# Mutating a nanobody against a DUF465 protein

The target is a DUF465 domain-containing protein from Sphingomonadales, or possibly one domain of it. The site considered here spans helices and nearby loop residues.

Target sequence: MSHTPHELVDLFPLATQKIHDLKQSDTHFATLADRYHMLNRHIHRIDTGIEAASDDRTEALKKERLSLLDAVSAALDHAPPSAS

Starting nanobody (VHH): QVQLQESGGGLVQPGGSLRLSCAASGYTGRQYFSNWVRQAPGEGREWVSGISWSGGTTYYADSVKGRFTIARDNVKNTLYLLMDSLKSDDTAVYYCARLYYDYDSGSFEIYWGQGTQVTVSS

Folding the sequences together gives this model.
């Protein structure tokens, strides 16, 4: 069973609890996180050769993933800290 | 190629303070999250503190909350860790780890420094 790289917990290792809390409390954040996960898995299928895609399509998907990550990062910055 | 260099470690008594620095050079990609990670002899890595690139939001492991402060200087491209009230349990090699997006590869990369030794001993 292979690990999909670039999951949000891999990119924000100290924010795992905050991500979990926001997915429960903020439907917009949950949508962003779910969309990131689906797109990241799609790109992984292309990168590992399971799914074919042109270079142009692959680049477009990676740009969309980057845009979603920027939105997630901004949301993490605006949310209050998780309870310790 | 990104190069990270930590400095500021040393020998200090319990209750003392140190400021670690991590200077970066050789890269122009987008930064996302920057961290301090420590490893004591015979132990696994422990993520100590992190700071987000976009808003400067800070994160701390419970073991260091209230004692350590992470900061950054985007102009100098330098990450800092202010360590106060140091304890013997803080003895470790401290590494800078920075998450970048590499536009050429379309992938995220974590770059690691060589580490700086912090020793807390009476």
């Amino acid at each position: 069973m292979s690990h999909t790289p670039h999951e949000l917990v891999d990119l924000f290792p100290l924010a795992t609890q905050k991500i979990h809390d926001l997915k429960q409390s903020d439907t917009h954040f949950a949508t962003l996180a779910d969309r990131y996960h689906m797109l990241n898995r799609h790109i992984h299928r292309i990168d590992t050769g399971i799914e074919a895609a042109s270079d142009d399509r692959t680049e477009a998907l990676k740009k969309e993933r980057l845009s979603l990550l920027d939105a997630v990062s901004a949301a993490l910055d605006h949310a209050p800290p998780s309870a310790s | 190629q990104v190069q990270l260099q930590e400095s500021g470690g040393g020998l200090v008594q319990p209750g003392g303070s140190l400021r670690l620095s991590c200077a970066a050079s050789g890269y122009t990609g987008r930064q996302y999250f920057s961290n301090w990670v420590r490893q004591a002899p015979g132990e696994g890595r422990e993520w100590v503190s992190g700071i987000s690139w976009s808003g400067g939001t800070t994160y701390y492991a419970d073991s260091v909350k209230g004692r350590f402060t992470i900061a950054r200087d985007n102009v100098k491209n330098t990450l800092y860790l202010l360590m106060d009230s140091l304890k013997s349990d803080d003895t470790a090699v401290y590494y800078c780890a920075r998450l970048y997006y590499d536009y050429d590869s379309g992938s995220f990369e974590i770059y690691w420094g060589q580490g700086t030794q912090v020793t807390v001993s009476s």

All structures and outcomes here are computed predictions, and none has been tested experimentally. Numbering runs sequentially along each chain and follows no antibody scheme. Each mutant is made from the best binder so far, called the reference, and compared with it.

## Y59Q, G106Y and S107L

Q: The starting binder has no reliable pose, so its contacts are unknown. With Y59Q in CDR2 and G106Y and S107L in CDR3, would predicted binding get stronger?

A: No, it would weaken. The mutant also lacks a reliable pose, leaving the cause unclear, and the start remains the reference.

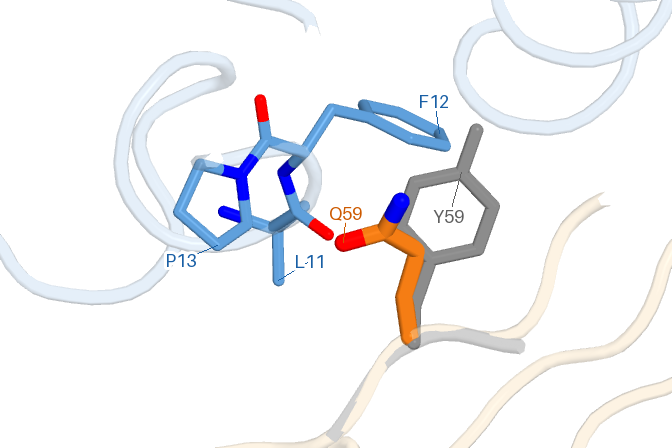
Y59Q near target L11, F12 and P13, with the old binder laid onto the new pose, the old side chain gray, the new one orange and target residues blue. In every panel, a dashed line is a polar contact in that particular model; the description keeps to bonds found in a majority of the models.

## G106P

Q: Binder G106 has no known contacts. Does G106P reduce predicted affinity?

A: Yes, it does, and it is dropped. Neither version docks convincingly, so contacts offer no explanation.

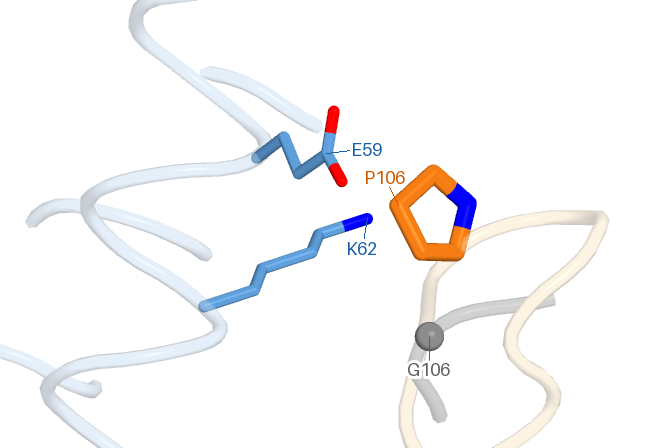
G106P beside target E59 and K62.

## F33Q and F108P

Q: Neither F33 in CDR1 nor F108 in CDR3 has an established partner. Should we expect F33Q and F108P to leave binding intact, or change it?

A: Change it, for the better, and this mutant becomes the reference. A credible pose appears in the prediction: binder Q33 rests against target F12, while P108 contacts target H6, L11 and L69 and makes a backbone hydrogen bond to H6. Proline may steady CDR3, but the two mutations' effects cannot be separated here.

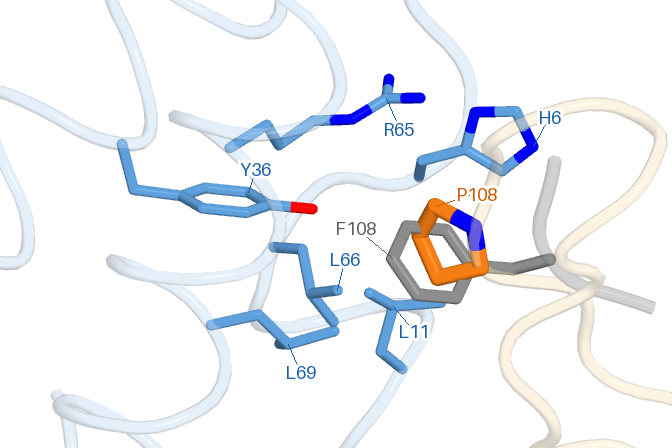
F108P among target H6, L11, Y36 and L69.

## R30K, Q33W and P108Y

Q: In CDR1, R30 forms a salt bridge with target D70 and Q33 touches F12, while binder P108 meets H6, L11 and L69. Would R30K, Q33W and P108Y strengthen modelled binding?

A: No, it would weaken greatly, so the reference stays. The pose becomes uncertain, perhaps because the larger aromatic side chains crowd the interface.

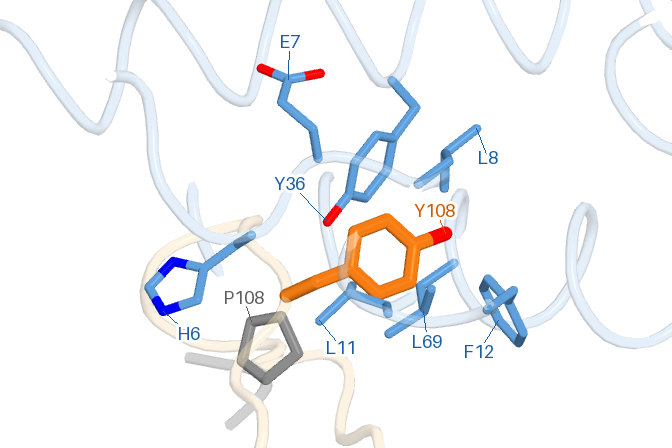
P108Y laid onto the earlier pose, near target H6, L11, F12 and L69.

## Y32H

Q: Y32 in CDR1 lies against target L69 and S73 and hydrogen-bonds to D70. Does Y32H reduce computed affinity?

A: Yes, and tyrosine is retained. The mutant cannot be placed reliably. Histidine may be too short and polar to cover the leucine while reaching the aspartate.

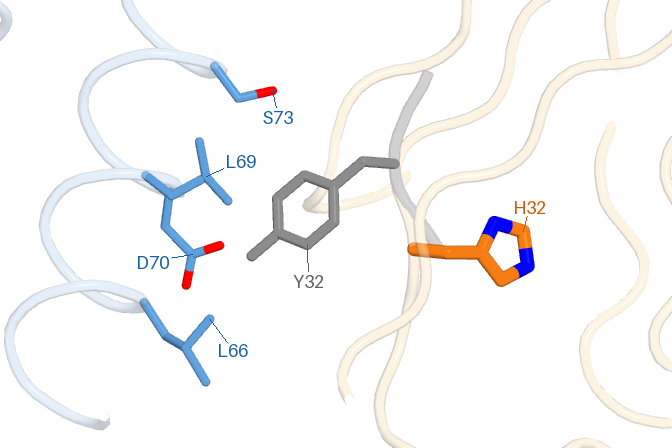
Y32H beside target L66, L69, D70 and S73.

## P108Y

Q: Binder P108 sits against target H6, L11 and L69. Should P108Y alone leave predicted binding intact, or change it?

A: Change it, much for the worse, so proline stays. This single mutation is enough to unsettle the pose, suggesting that the site suits proline's compact ring or its constrained backbone.

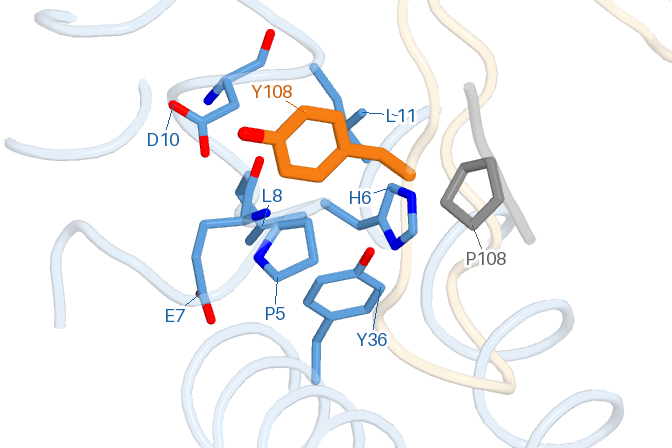
P108Y laid onto the earlier pose, near target H6, L8, L11 and Y36.

## R30Y and P108Q

Q: Binder R30 pairs with target D70, and P108 contacts target H6, L11 and L69. If the binder carried R30Y and P108Q, would predicted binding get stronger?

A: No, it would fall sharply, and neither mutation is kept. No dependable pose remains. Losing the positive charge, the proline or both could be responsible.

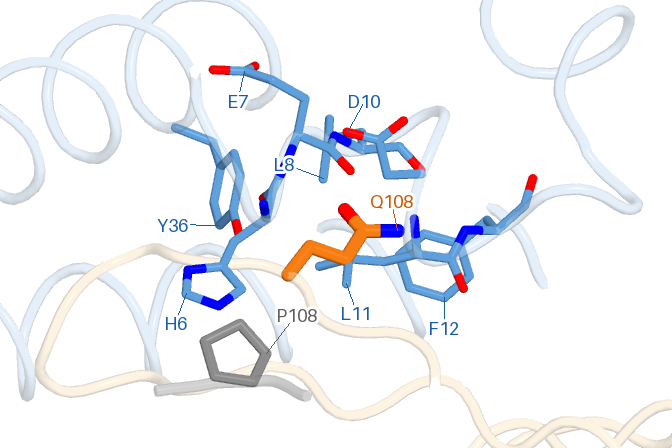
P108Q laid onto the earlier pose, near target H6, L11, F12 and Y36.

## R30K and P108F

Q: At the same salt bridge and proline contact, do R30K and P108F reduce modelled affinity?

A: Yes, they do, and the reference stands. The pose is uncertain even though lysine preserves the charge. That fits a need for proline, although R30K is not tested alone.

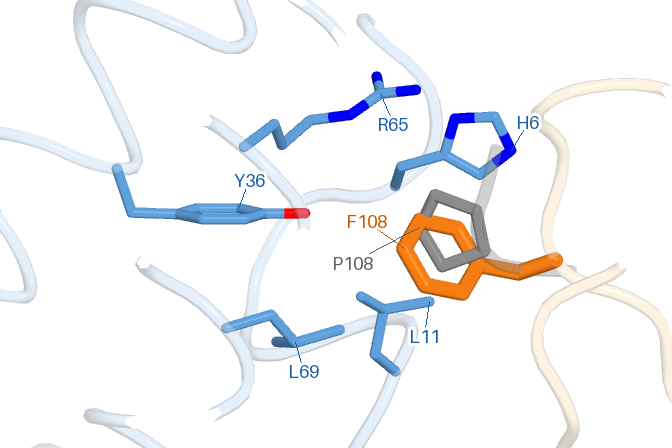
P108F among target H6, L11, Y36, R65 and L69.

## N35S, G50D and P108R

Q: N35 in CDR1 grazes target P13, G50 in CDR2 grazes L14, and binder P108 holds its place by H6, L11 and L69. Should we expect N35S, G50D and P108R to preserve binding, or change it?

A: Expected binding becomes much worse, and all three are discarded. The mutant has no clear placement. Proline is lost again, and new charges near the target's leucines may add to the cost.

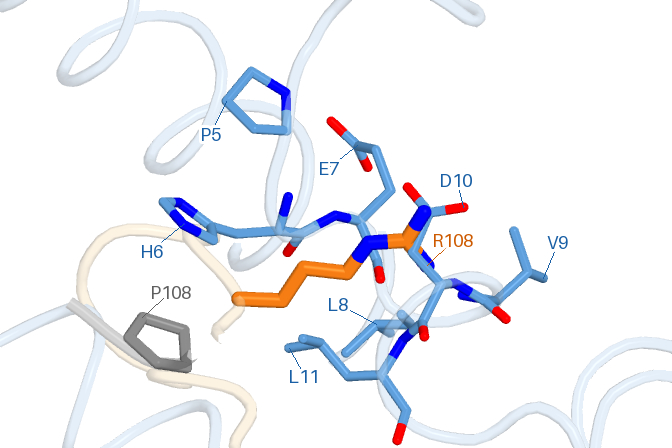
P108R laid onto the earlier pose, near target H6, E7, D10 and L11.

## S107Q

Q: S107 in CDR3 hydrogen-bonds to target R65. Would S107Q strengthen predicted binding?

A: Yes, and the mutant becomes the reference. Q107 keeps that bond, adds others to target H6 and D47, and leans on H6, probably because its amide reaches farther than serine's hydroxyl. Elsewhere, binder R30 gains packing against target D70, as does framework W47 against target P13.

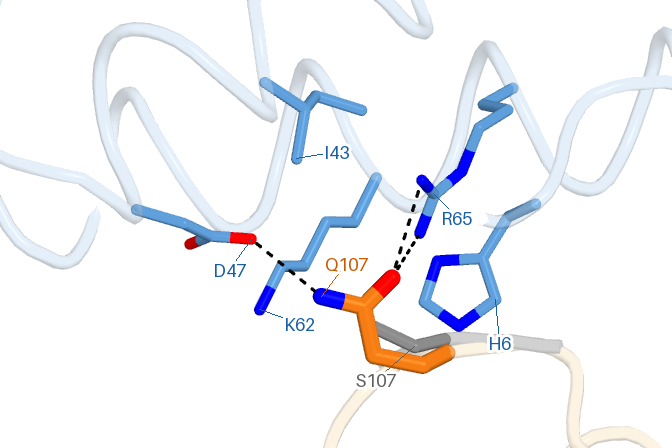
S107Q with target H6, D47 and R65.

## G50I, S54D and Y101W

Q: In CDR2, G50 brushes target L14 and S54 hydrogen-bonds to D77. Y101 in CDR3 rests on target L66. Do G50I, S54D and Y101W reduce computed affinity?

A: Yes, greatly, and none is carried forward. The pose is no longer trustworthy. Binder D54 might repel target D77, or either larger side chain might fit poorly.

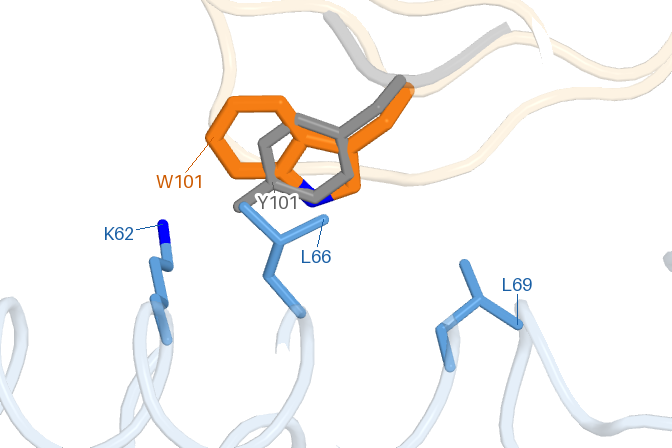
Y101W beside target K62, L66 and L69.

## G106L

Q: Binder G106 now makes a backbone hydrogen bond to target R65. Should G106L leave modelled binding intact, or change it?

A: Change it, much for the better, giving a new reference. L106 keeps the bond and lies against target E59 and K62, whose side chains have nonpolar stretches that plausibly suit leucine. Binder Y101 gains hydrogen bonds to target R65 and the K62 backbone, and binder T57 gains one to D77. Binder S54, S105 and Q107 lose bonds, so the benefit may involve a wider resettling.

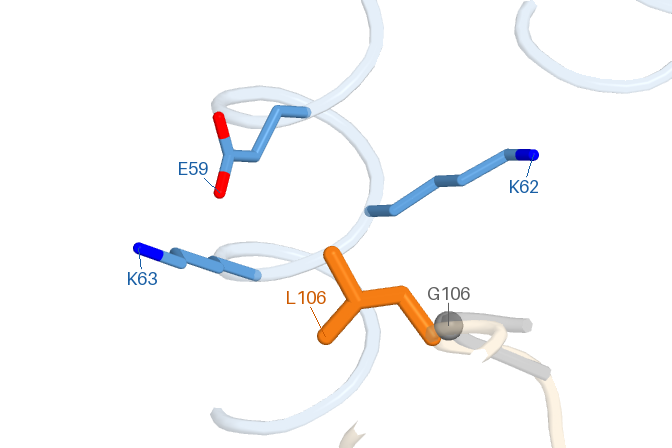
G106L beside target E59, K62 and K63.

## L106D

Q: Binder L106 covers target E59 and K62 and bonds to R65 through its backbone. Would L106D make predicted binding stronger?

A: No, it would be far weaker, so leucine stays. Aspartate retains the K62 and R65 contacts but loses E59, which may repel it. The recently gained bonds from binder T57 and Y101 disappear, and added contacts at Q107 and P108 evidently do not compensate.

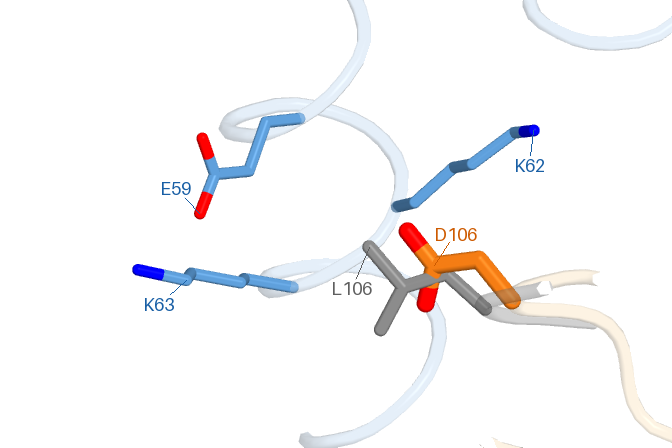
L106D beside target E59, K62 and K63.

## Y59W

Q: Y59 in CDR2 nestles against target L14 and A15. Does Y59W reduce predicted affinity?

A: Yes, by a large margin, and it is dropped. Tryptophan contacts target D77 instead, and binder S52 and T57 lose their hydrogen bonds to that residue, although binder I110 gains contact with P13. The larger ring appears to disturb how CDR2 sits.

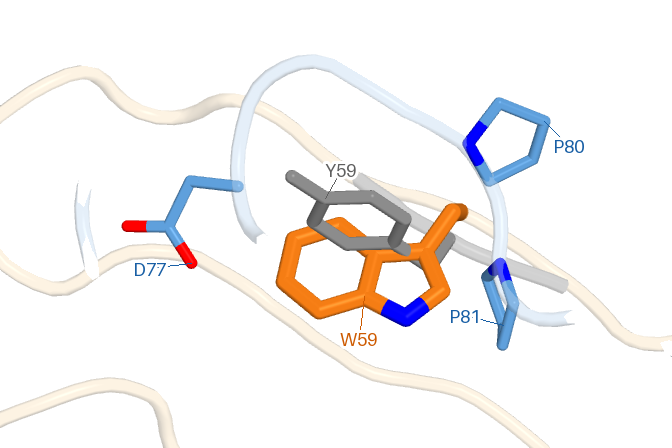
Y59W near target D77, P80 and P81, with the old binder laid onto the new pose.

## S52R

Q: S52 in CDR2 touches and hydrogen-bonds to target D77. Should we expect S52R to leave binding intact, or change it?

A: Change it, for the worse, so serine stays. In the model, R52 forms a salt bridge with target D77, bonds to S73 and touches F12. However, binder Q33 loses F12, T57 loses its bond to D77, and R30 loses target L66. The long side chain seems to disrupt more than it adds.

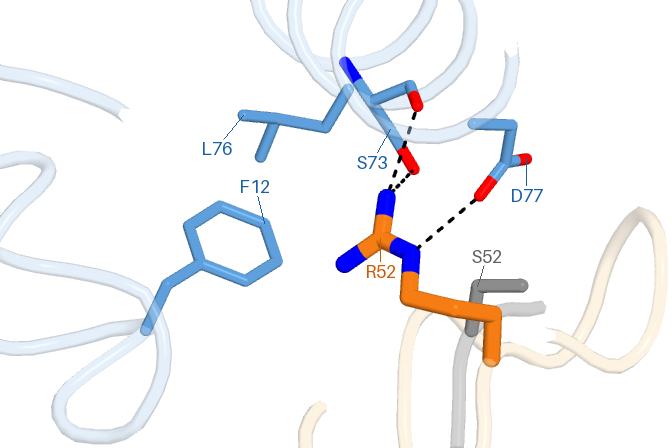
S52R among target F12, S73, L76 and D77.

## W53L, G56R and Q107N

Q: In CDR2, W53 has no consistent partner and G56 only skims target D77. Binder Q107 at this stage simply rests on target H6. Would W53L, G56R and Q107N strengthen computed binding?

A: Yes, and all three enter the reference. Binder R56 forms a salt bridge with target D77 and a hydrogen bond to H78. N107 keeps the H6 contact and bonds to target R65, binder E109 gains a bond to H6, and L53 stays unengaged. The added polar contacts may explain the gain, but no single mutation can be credited.

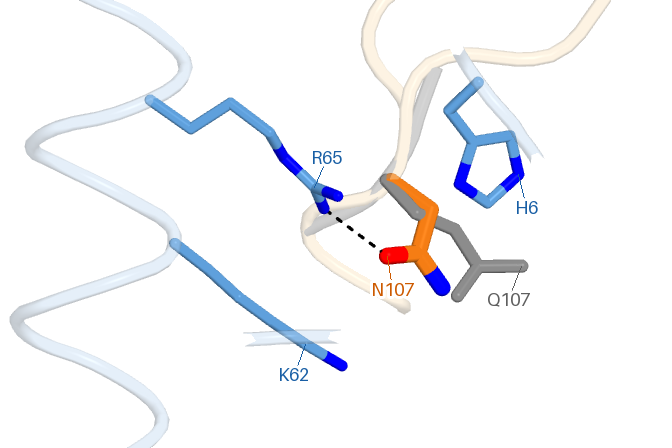
Q107N with target H6, K62 and R65.

## Q33G, P108F and E109H

Q: Binder Q33 touches target F12. In CDR3, P108 lies against target H6 and L11, and both P108 and E109 hydrogen-bond to H6. Do Q33G, P108F and E109H reduce modelled affinity?

A: Yes, severely, and the reference is unchanged. F108 touches target H6, L11, R65, L66 and L69 but lacks the backbone bond. Binder G33 and H109 make no lasting contacts, L99 loses target F12, and Y101 loses its bonds to K62 and R65. Broader packing at one position apparently cannot offset these losses.

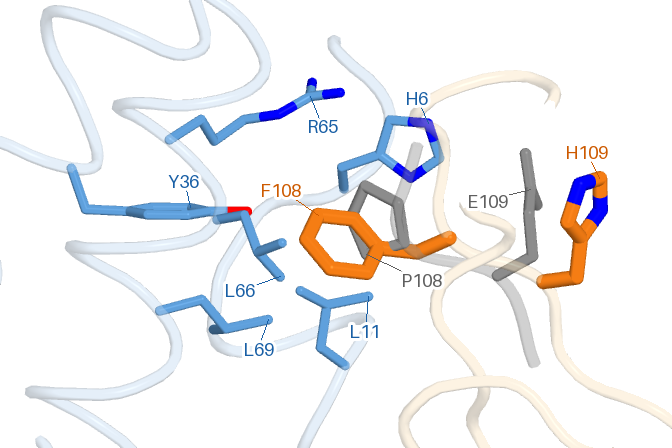
P108F and E109H near target H6, L11, R65 and L69.

## The resulting design

The best design carries F33Q, W53L, G56R, G106L, S107N and F108P. It is predicted to bind far better than the start, with a confidently modelled interface.

Final sequence: QVQLQESGGGLVQPGGSLRLSCAASGYTGRQYQSNWVRQAPGEGREWVSGISLSGRTTYYADSVKGRFTIARDNVKNTLYLLMDSLKSDDTAVYYCARLYYDYDSLNPEIYWGQGTQVTVSS

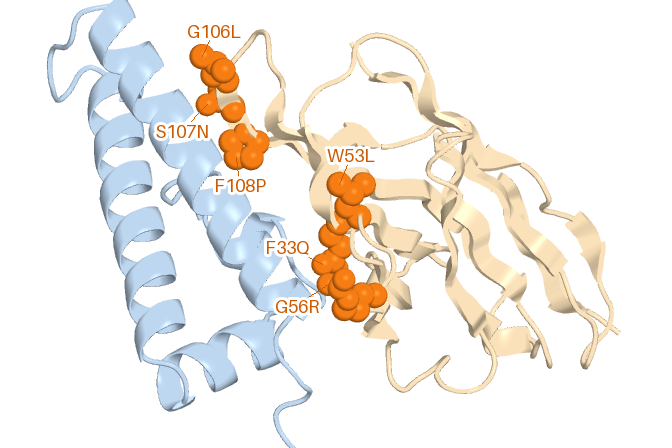
The whole final complex, with the target pale blue, the binder pale orange and side chains that differ from the start as orange spheres.

## What this target wants from a binder

In CDR3, the predictions favor proline at 108 against target H6 and L11, and a nonpolar leucine at 106 along target E59, K62 and K63. An amide at 107 suits target H6 and R65. Binder Y101 lies across target R65, L66 and L69, while L99, E109 and I110 complete the loop's contacts around target H6, L11 and F12.

In CDR1, the favored design has R30 and Y32 engaging target D70, and Q33 against target F12. In CDR2, it surrounds target D77 with small hydroxyl side chains at 52, 54 and 57 and an arginine at 56. Binder Y59 and framework W47 cover the target loop from P13 to A15. The support for Q33, R56 and N107 comes only from combined mutations.

The predictions argue against replacing P108, as every mutant that does so fares worse. They also disfavor aspartate or proline at 106, histidine at 32, tryptophan at 59 and arginine at 52. A new salt bridge or a larger ring is not expected to help when it costs established contacts elsewhere.